Student: The target is a bacterial DUF6917 domain-containing protein: MSIAPDKRTVTAVFVKRLRHVRHDRGMTLIPESTRCVRAGDLHELVTTDQTGLSAGSRVDRTGFLGFVEVTRAGVIEAGDVVALPEARVGRVVGFDDCHFPNHYNIIIESTALLTGDHPSVAVEGTVRFEPEAASGRGERP

The starting nanobody is: QLQLVESGGGLVQAGGSMRLSCAASRNVERGIMGWHRQAPGKQRELVAKILFDVTNYADSVKGRFTISRDNTKNTVYLQMNSLKVEDTAVYYCAAGGSLSNKLYWGQGTQVTVSS

Tutor: All structures and effects of sequence changes discussed here are computed predictions, not measurements.

Student: Numbering sequentially along each chain, can the nanobody replacements Gly31Glu and Phe52Arg be regarded as beneficial?

Tutor: No, they are predicted to be severely detrimental. In the template, our running best, Phe52 of CDR2 lies against the target's Val81, Arg88, Gly90 and Arg91, while Gly31 of CDR1 grazes Arg91. The mutant has no reliable pose. Those two arginines may repel a third, though Glu31 could also contribute.

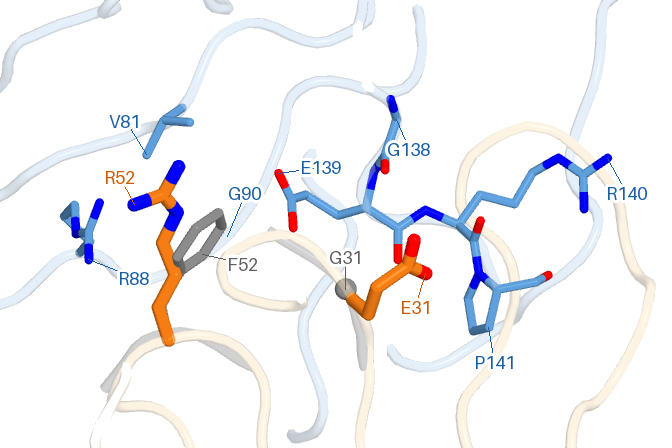
Phe52Arg and Gly31Glu overlaid on the template's pose near target Val81, Arg88 and Gly90, with old side chains gray, new ones orange and target residues blue. The close-ups each come from a single predicted structure, whose polar contacts are dashed; the text goes by what most predictions agree on, which may be fewer bonds.

Student: What happens to binding with Val28Lys and Ser100His?

Tutor: It probably stays level, so the template stands. Position 28 in CDR1 has no lasting contact either way, and position 100 in CDR3 only brushes target Gly52.

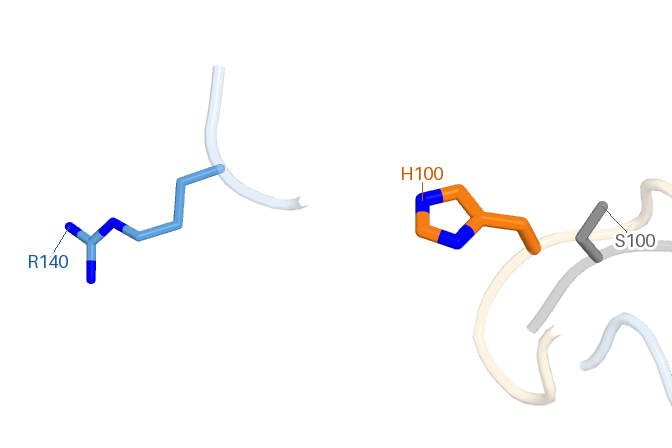
Ser100His with target Arg140.

Student: Do Lys49Arg and Ile50Phe bring a gain in affinity?

Tutor: No, predicted affinity falls sharply. In CDR2, Lys49 rests on target Thr111 and Ile50 just reaches it. Larger side chains may crowd this spot, but the mutant cannot be placed well enough to tell.

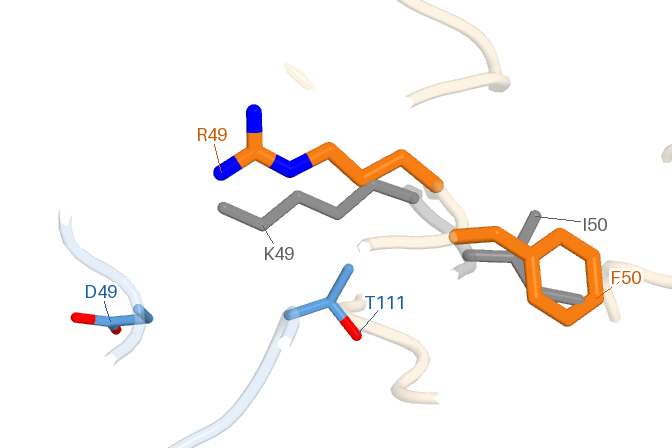
Lys49Arg and Ile50Phe on the template's pose, with target Asp49 and Thr111.

Student: Are Arg30Pro and Asp53Gly beneficial?

Tutor: No, they are computed to be very harmful, leaving no convincing complex. The backbone of binder Arg30 hydrogen-bonds to target Arg91, and binder Asp53 bonds to target Arg88's backbone. Proline restricts a backbone and glycine loosens it, so either could disturb these bonds.

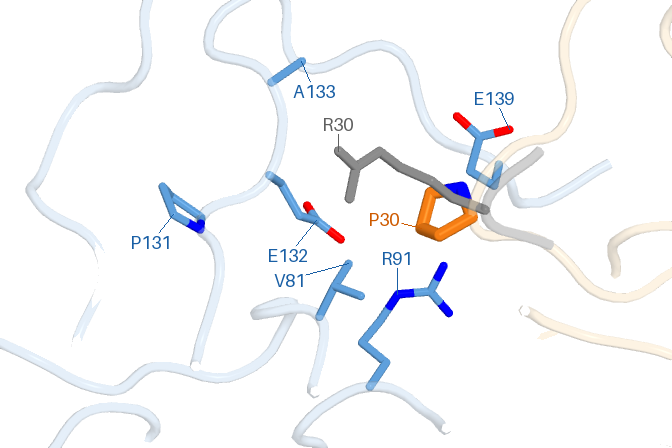
Arg30Pro on the template's pose, with target Val81, Arg91 and Glu132.

Student: How does binding respond to Phe52Gly and Asp53Leu?

Tutor: It probably deteriorates greatly, and the pose becomes uncertain. Glycine removes the ring covering the target's Val81 and Gly90, while leucine puts a nonpolar group beside its Arg88. Either could be responsible.

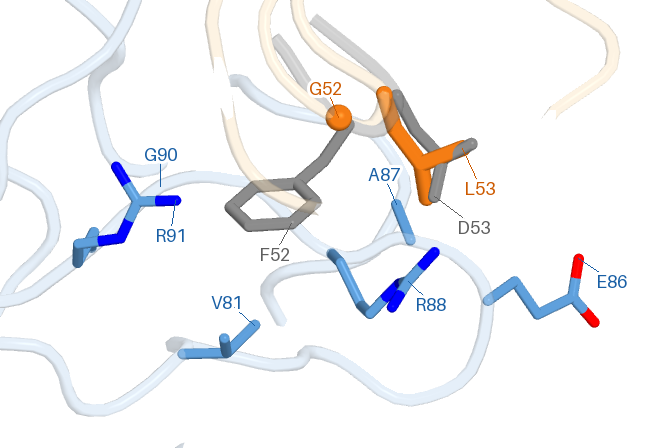
Phe52Gly and Asp53Leu on the template's pose, with target Val81, Arg88 and Gly90.

Student: Do Gly96Tyr and Gly97Arg raise affinity?

Tutor: Yes, predicted affinity improves, and this mutant becomes the template. Where Gly96 of CDR3 has no stable contact, tyrosine leans on target Thr51 and hydrogen-bonds to target Gly52's backbone. Binder Arg97 finds no steady partner, so the tyrosine is the likelier contributor.

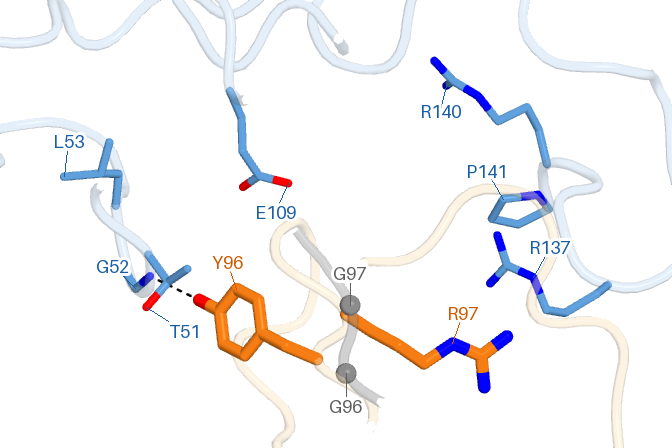
Gly96Tyr and Gly97Arg with target Thr51, Gly52 and Glu109.

Student: Can Ser98Gln with Asn101Tyr be considered helpful?

Tutor: No, the pair is predicted to be strongly detrimental. In CDR3, Gln98 keeps serine's hydrogen bond to target Glu109 and adds one to target Val92's backbone. However, Tyr101 gives up asparagine's packing on target Gly52, and binder Leu99 leaves target Arg91. Those losses may outweigh the new bond.

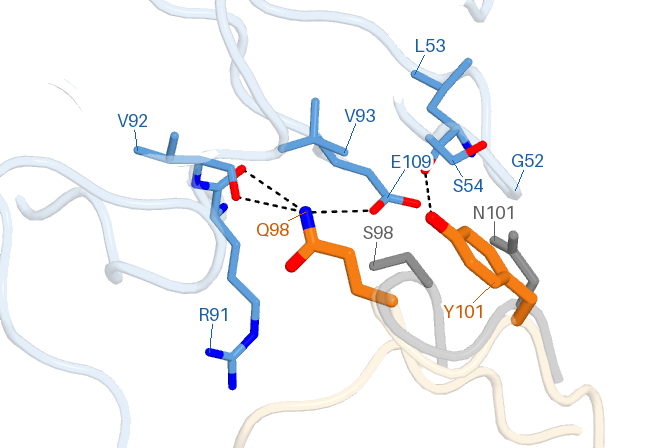
Ser98Gln and Asn101Tyr with target Gly52, Arg91, Val92 and Glu109.

Student: What happens when the binder carries Leu51His and Asn56Ala?

Tutor: Binding probably weakens greatly. In CDR2, position 51 shifts from target Ser110 to Thr111, and alanine cannot supply asparagine's hydrogen bond to the Thr111 backbone. Binder Val54 loses its bond to that threonine too, suggesting a loosened loop.

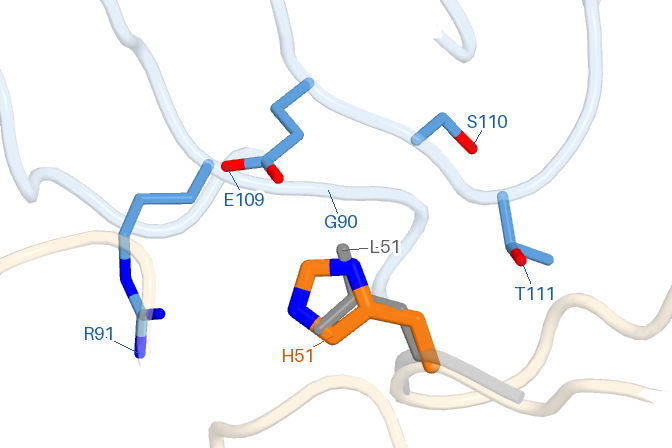
Leu51His with target Gly90, Ser110 and Thr111.

Student: Is Arg30Phe with Asp53Glu a gain-of-affinity pair?

Tutor: Yes, modelled affinity improves, and both enter the template. Phe30 keeps the backbone bond to target Arg91 and extends its packing from target Glu132 to Val81 and Ala133. The longer Glu53 forms a salt bridge with target Arg88. Nonpolar contact and charge pairing could each help.

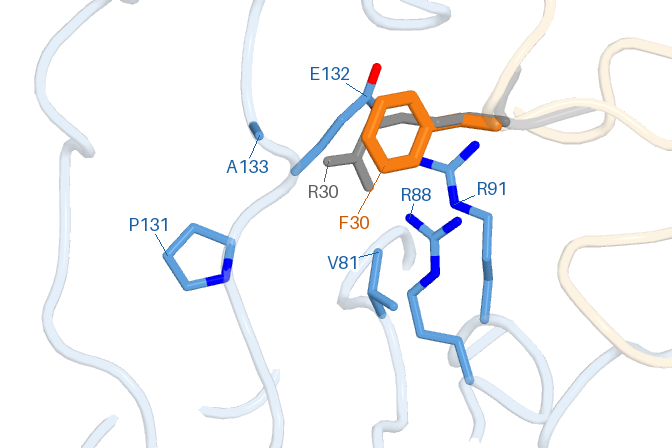
Arg30Phe with target Val81, Arg91, Glu132 and Ala133.

Student: Do Leu51Val and Phe52Leu benefit engagement?

Tutor: No, they are expected to harm it badly, and no dependable pose emerges. Binder Leu51 only skims the target here, whereas Phe52 is well seated. Leucine may fit over target Gly90 less well than a flat ring, although the valine may also matter.

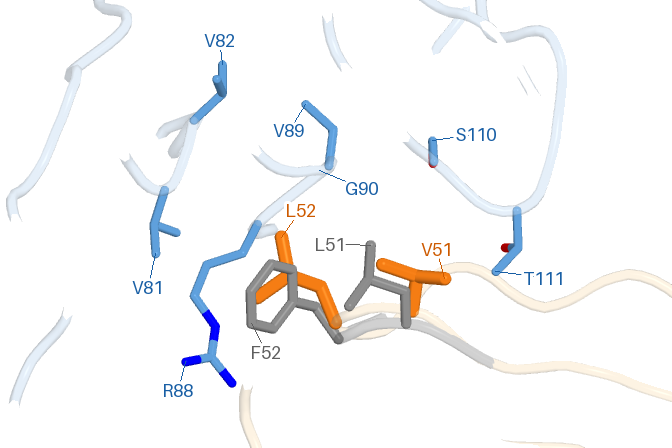
Phe52Leu and Leu51Val on the template's pose, with target Val81, Arg88 and Gly90.

Student: What becomes of binding with Val54Ile and Asn56Ser?

Tutor: It probably stays about the same, and the template is retained. Isoleucine meets the target's hydrophobic Val89 and Leu114 as valine does, and serine preserves asparagine's hydrogen bond to target Thr111.

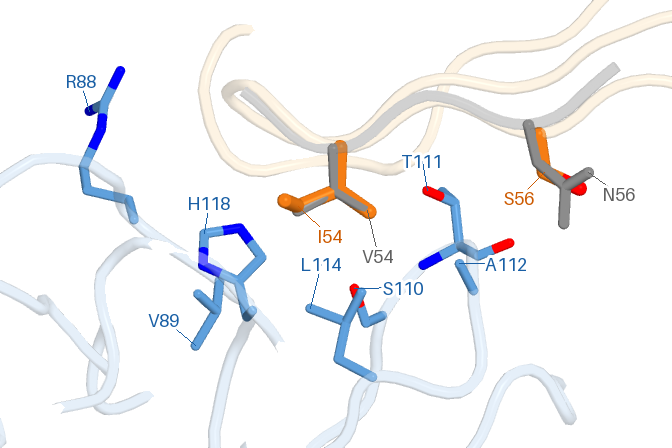
Val54Ile and Asn56Ser with target Val89, Thr111 and Leu114.

Student: Does affinity increase with Leu51Ala and Tyr96Phe?

Tutor: No, computed affinity drops steeply, with no trustworthy placement. Phenylalanine lacks the hydroxyl that presumably bonds to target Gly52, and alanine may leave a gap beneath CDR2.

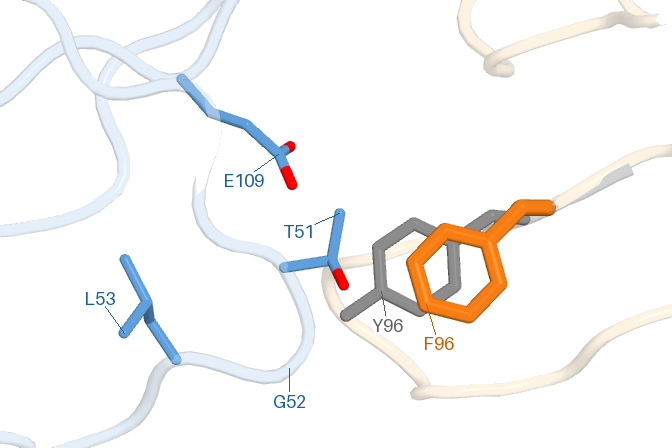
Tyr96Phe with target Thr51 and Gly52.

Student: Can Gly31Asp and Arg97Lys be regarded as beneficial?

Tutor: Yes, they are predicted to help, and both join the template. The contacts do not explain why, since neither new residue steadily touches the target. Binder Phe30 gains target Ser135, but position 97 loses target Glu139, and binder Glu53 loses its salt bridge.

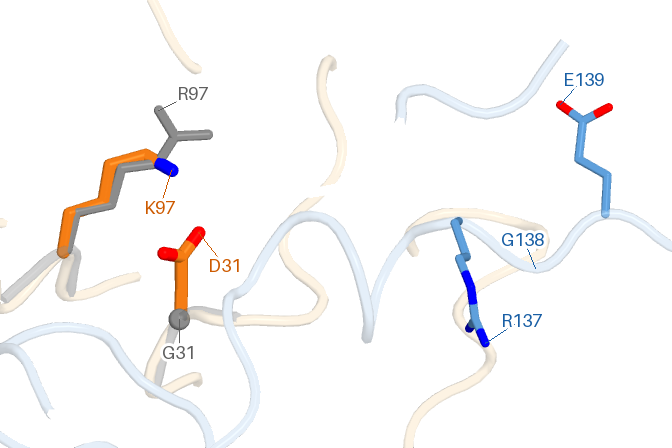
Arg97Lys and Gly31Asp with target Arg137, Gly138 and Glu139.

Student: What do Leu51Tyr and Asn56Leu do to binding?

Tutor: It probably deteriorates severely. Tyrosine spreads beyond leucine's contact with target Gly90 onto Arg91, Ser110 and Thr111, but Leu56 loses the hydrogen bond to that threonine. Binder Arg69 also approaches target Arg88, possibly adding repulsion.

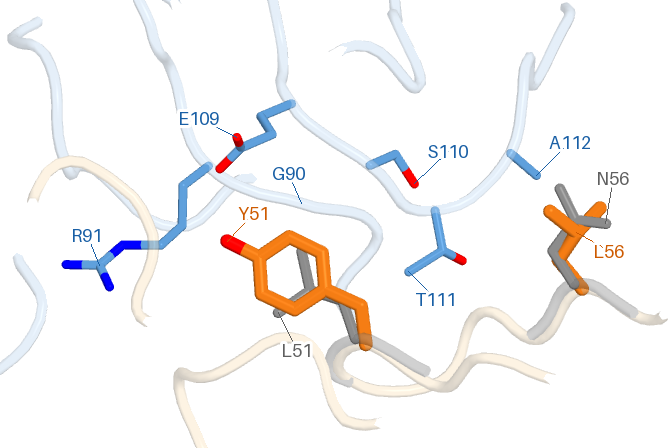
Leu51Tyr and Asn56Leu with target Gly90, Arg91, Ser110 and Thr111.

Student: Are Leu51Val and Tyr96Ile gain-of-affinity replacements?

Tutor: No, together they greatly reduce predicted affinity. Valine moves from target Gly90 to Ser110 and Thr111. Isoleucine still meets target Thr51 but lacks tyrosine's bond to Gly52, and binder Phe30 loses its bond to target Arg91. Packing alone seems insufficient.

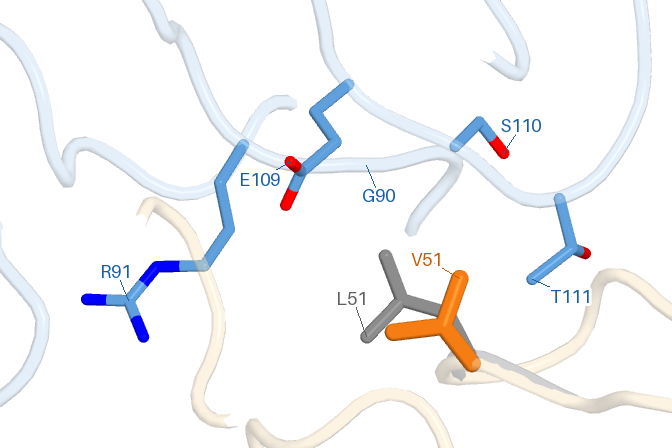
Leu51Val with target Gly90, Ser110 and Thr111.

Student: Is Asn56Arg with Ser98Glu good for engagement?

Tutor: No, it is modelled as highly detrimental. Arginine forms a salt bridge with target Asp49, and glutamate with target Arg91, but each also nears a like charge, the target's Arg61 and Glu109 respectively. That, and hydrogen bonds lost at binder positions 56 and 30, may outweigh the bridges.

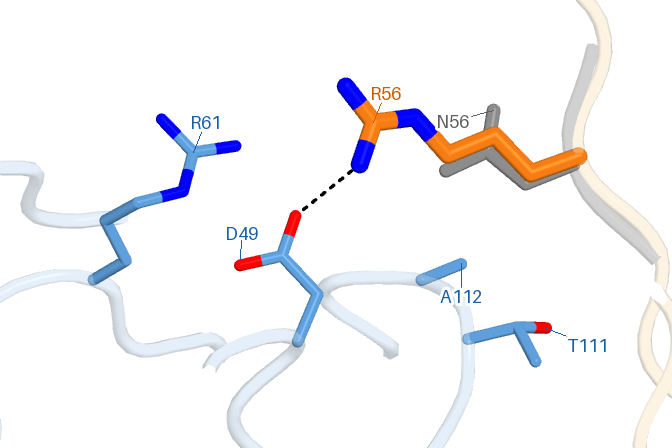
Asn56Arg with target Asp49, Arg61 and Thr111.

Student: How does binding fare with Tyr96Gly and Asn101Thr?

Tutor: It probably deteriorates. Threonine keeps asparagine's packing on target Gly52, whereas glycine forfeits tyrosine's contacts with target Thr51 and Gly52, the likelier cause.

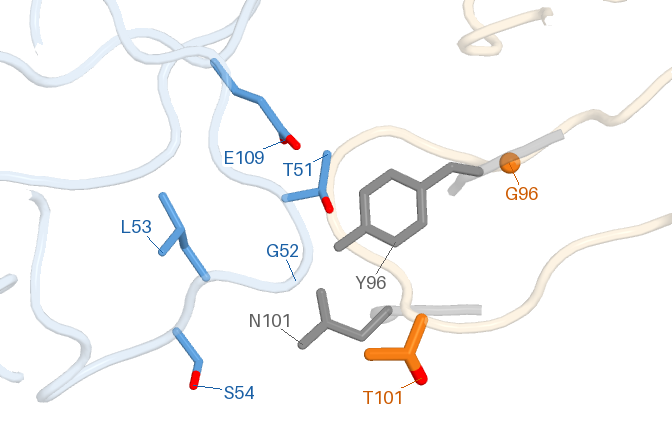
Tyr96Gly and Asn101Thr with target Thr51 and Gly52.

Student: Which design ranks highest overall?

Tutor: The template carrying Arg30Phe, Gly31Asp, Asp53Glu, Gly96Tyr and Gly97Lys. It has a confidently modelled interface and is predicted to bind far better than the start: QLQLVESGGGLVQAGGSMRLSCAASRNVEFDIMGWHRQAPGKQRELVAKILFEVTNYADSVKGRFTISRDNTKNTVYLQMNSLKVEDTAVYYCAAYKSLSNKLYWGQGTQVTVSS

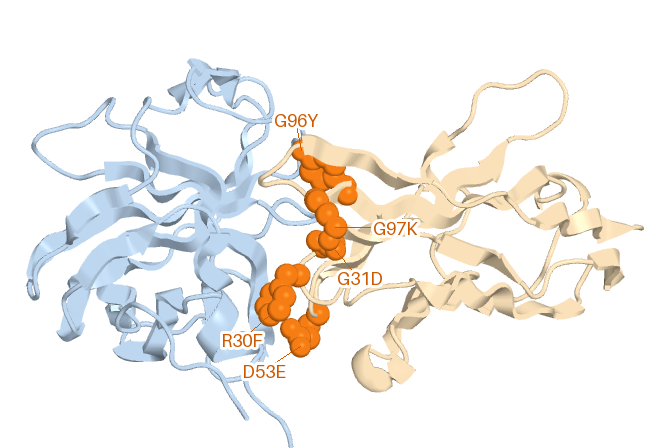
The final complex, with the target pale blue, the binder pale orange and side chains that differ from the start as orange spheres.

Student: What does this target want from a binder?

Tutor: The predictions favor aromatic rings at binder positions 30 and 52 against target Val81 and Arg91, with acidic residues at 29 and 53 beside target Arg88. CDR2 appears to suit leucine at 51, valine or isoleucine at 54 against target Val89 and Leu114, and asparagine or serine at 56 to bond with target Thr111's backbone. In CDR3, tyrosine at 96 offers both packing and a hydrogen bond to the target's Thr51 and Gly52.

Because the replacements come in pairs, individual roles remain inferences. Still, the predictions argue against replacing the binder's Leu51, Phe52 or Tyr96, sacrificing the hydrogen bond at 56, or adding salt bridges that also bring like charges together.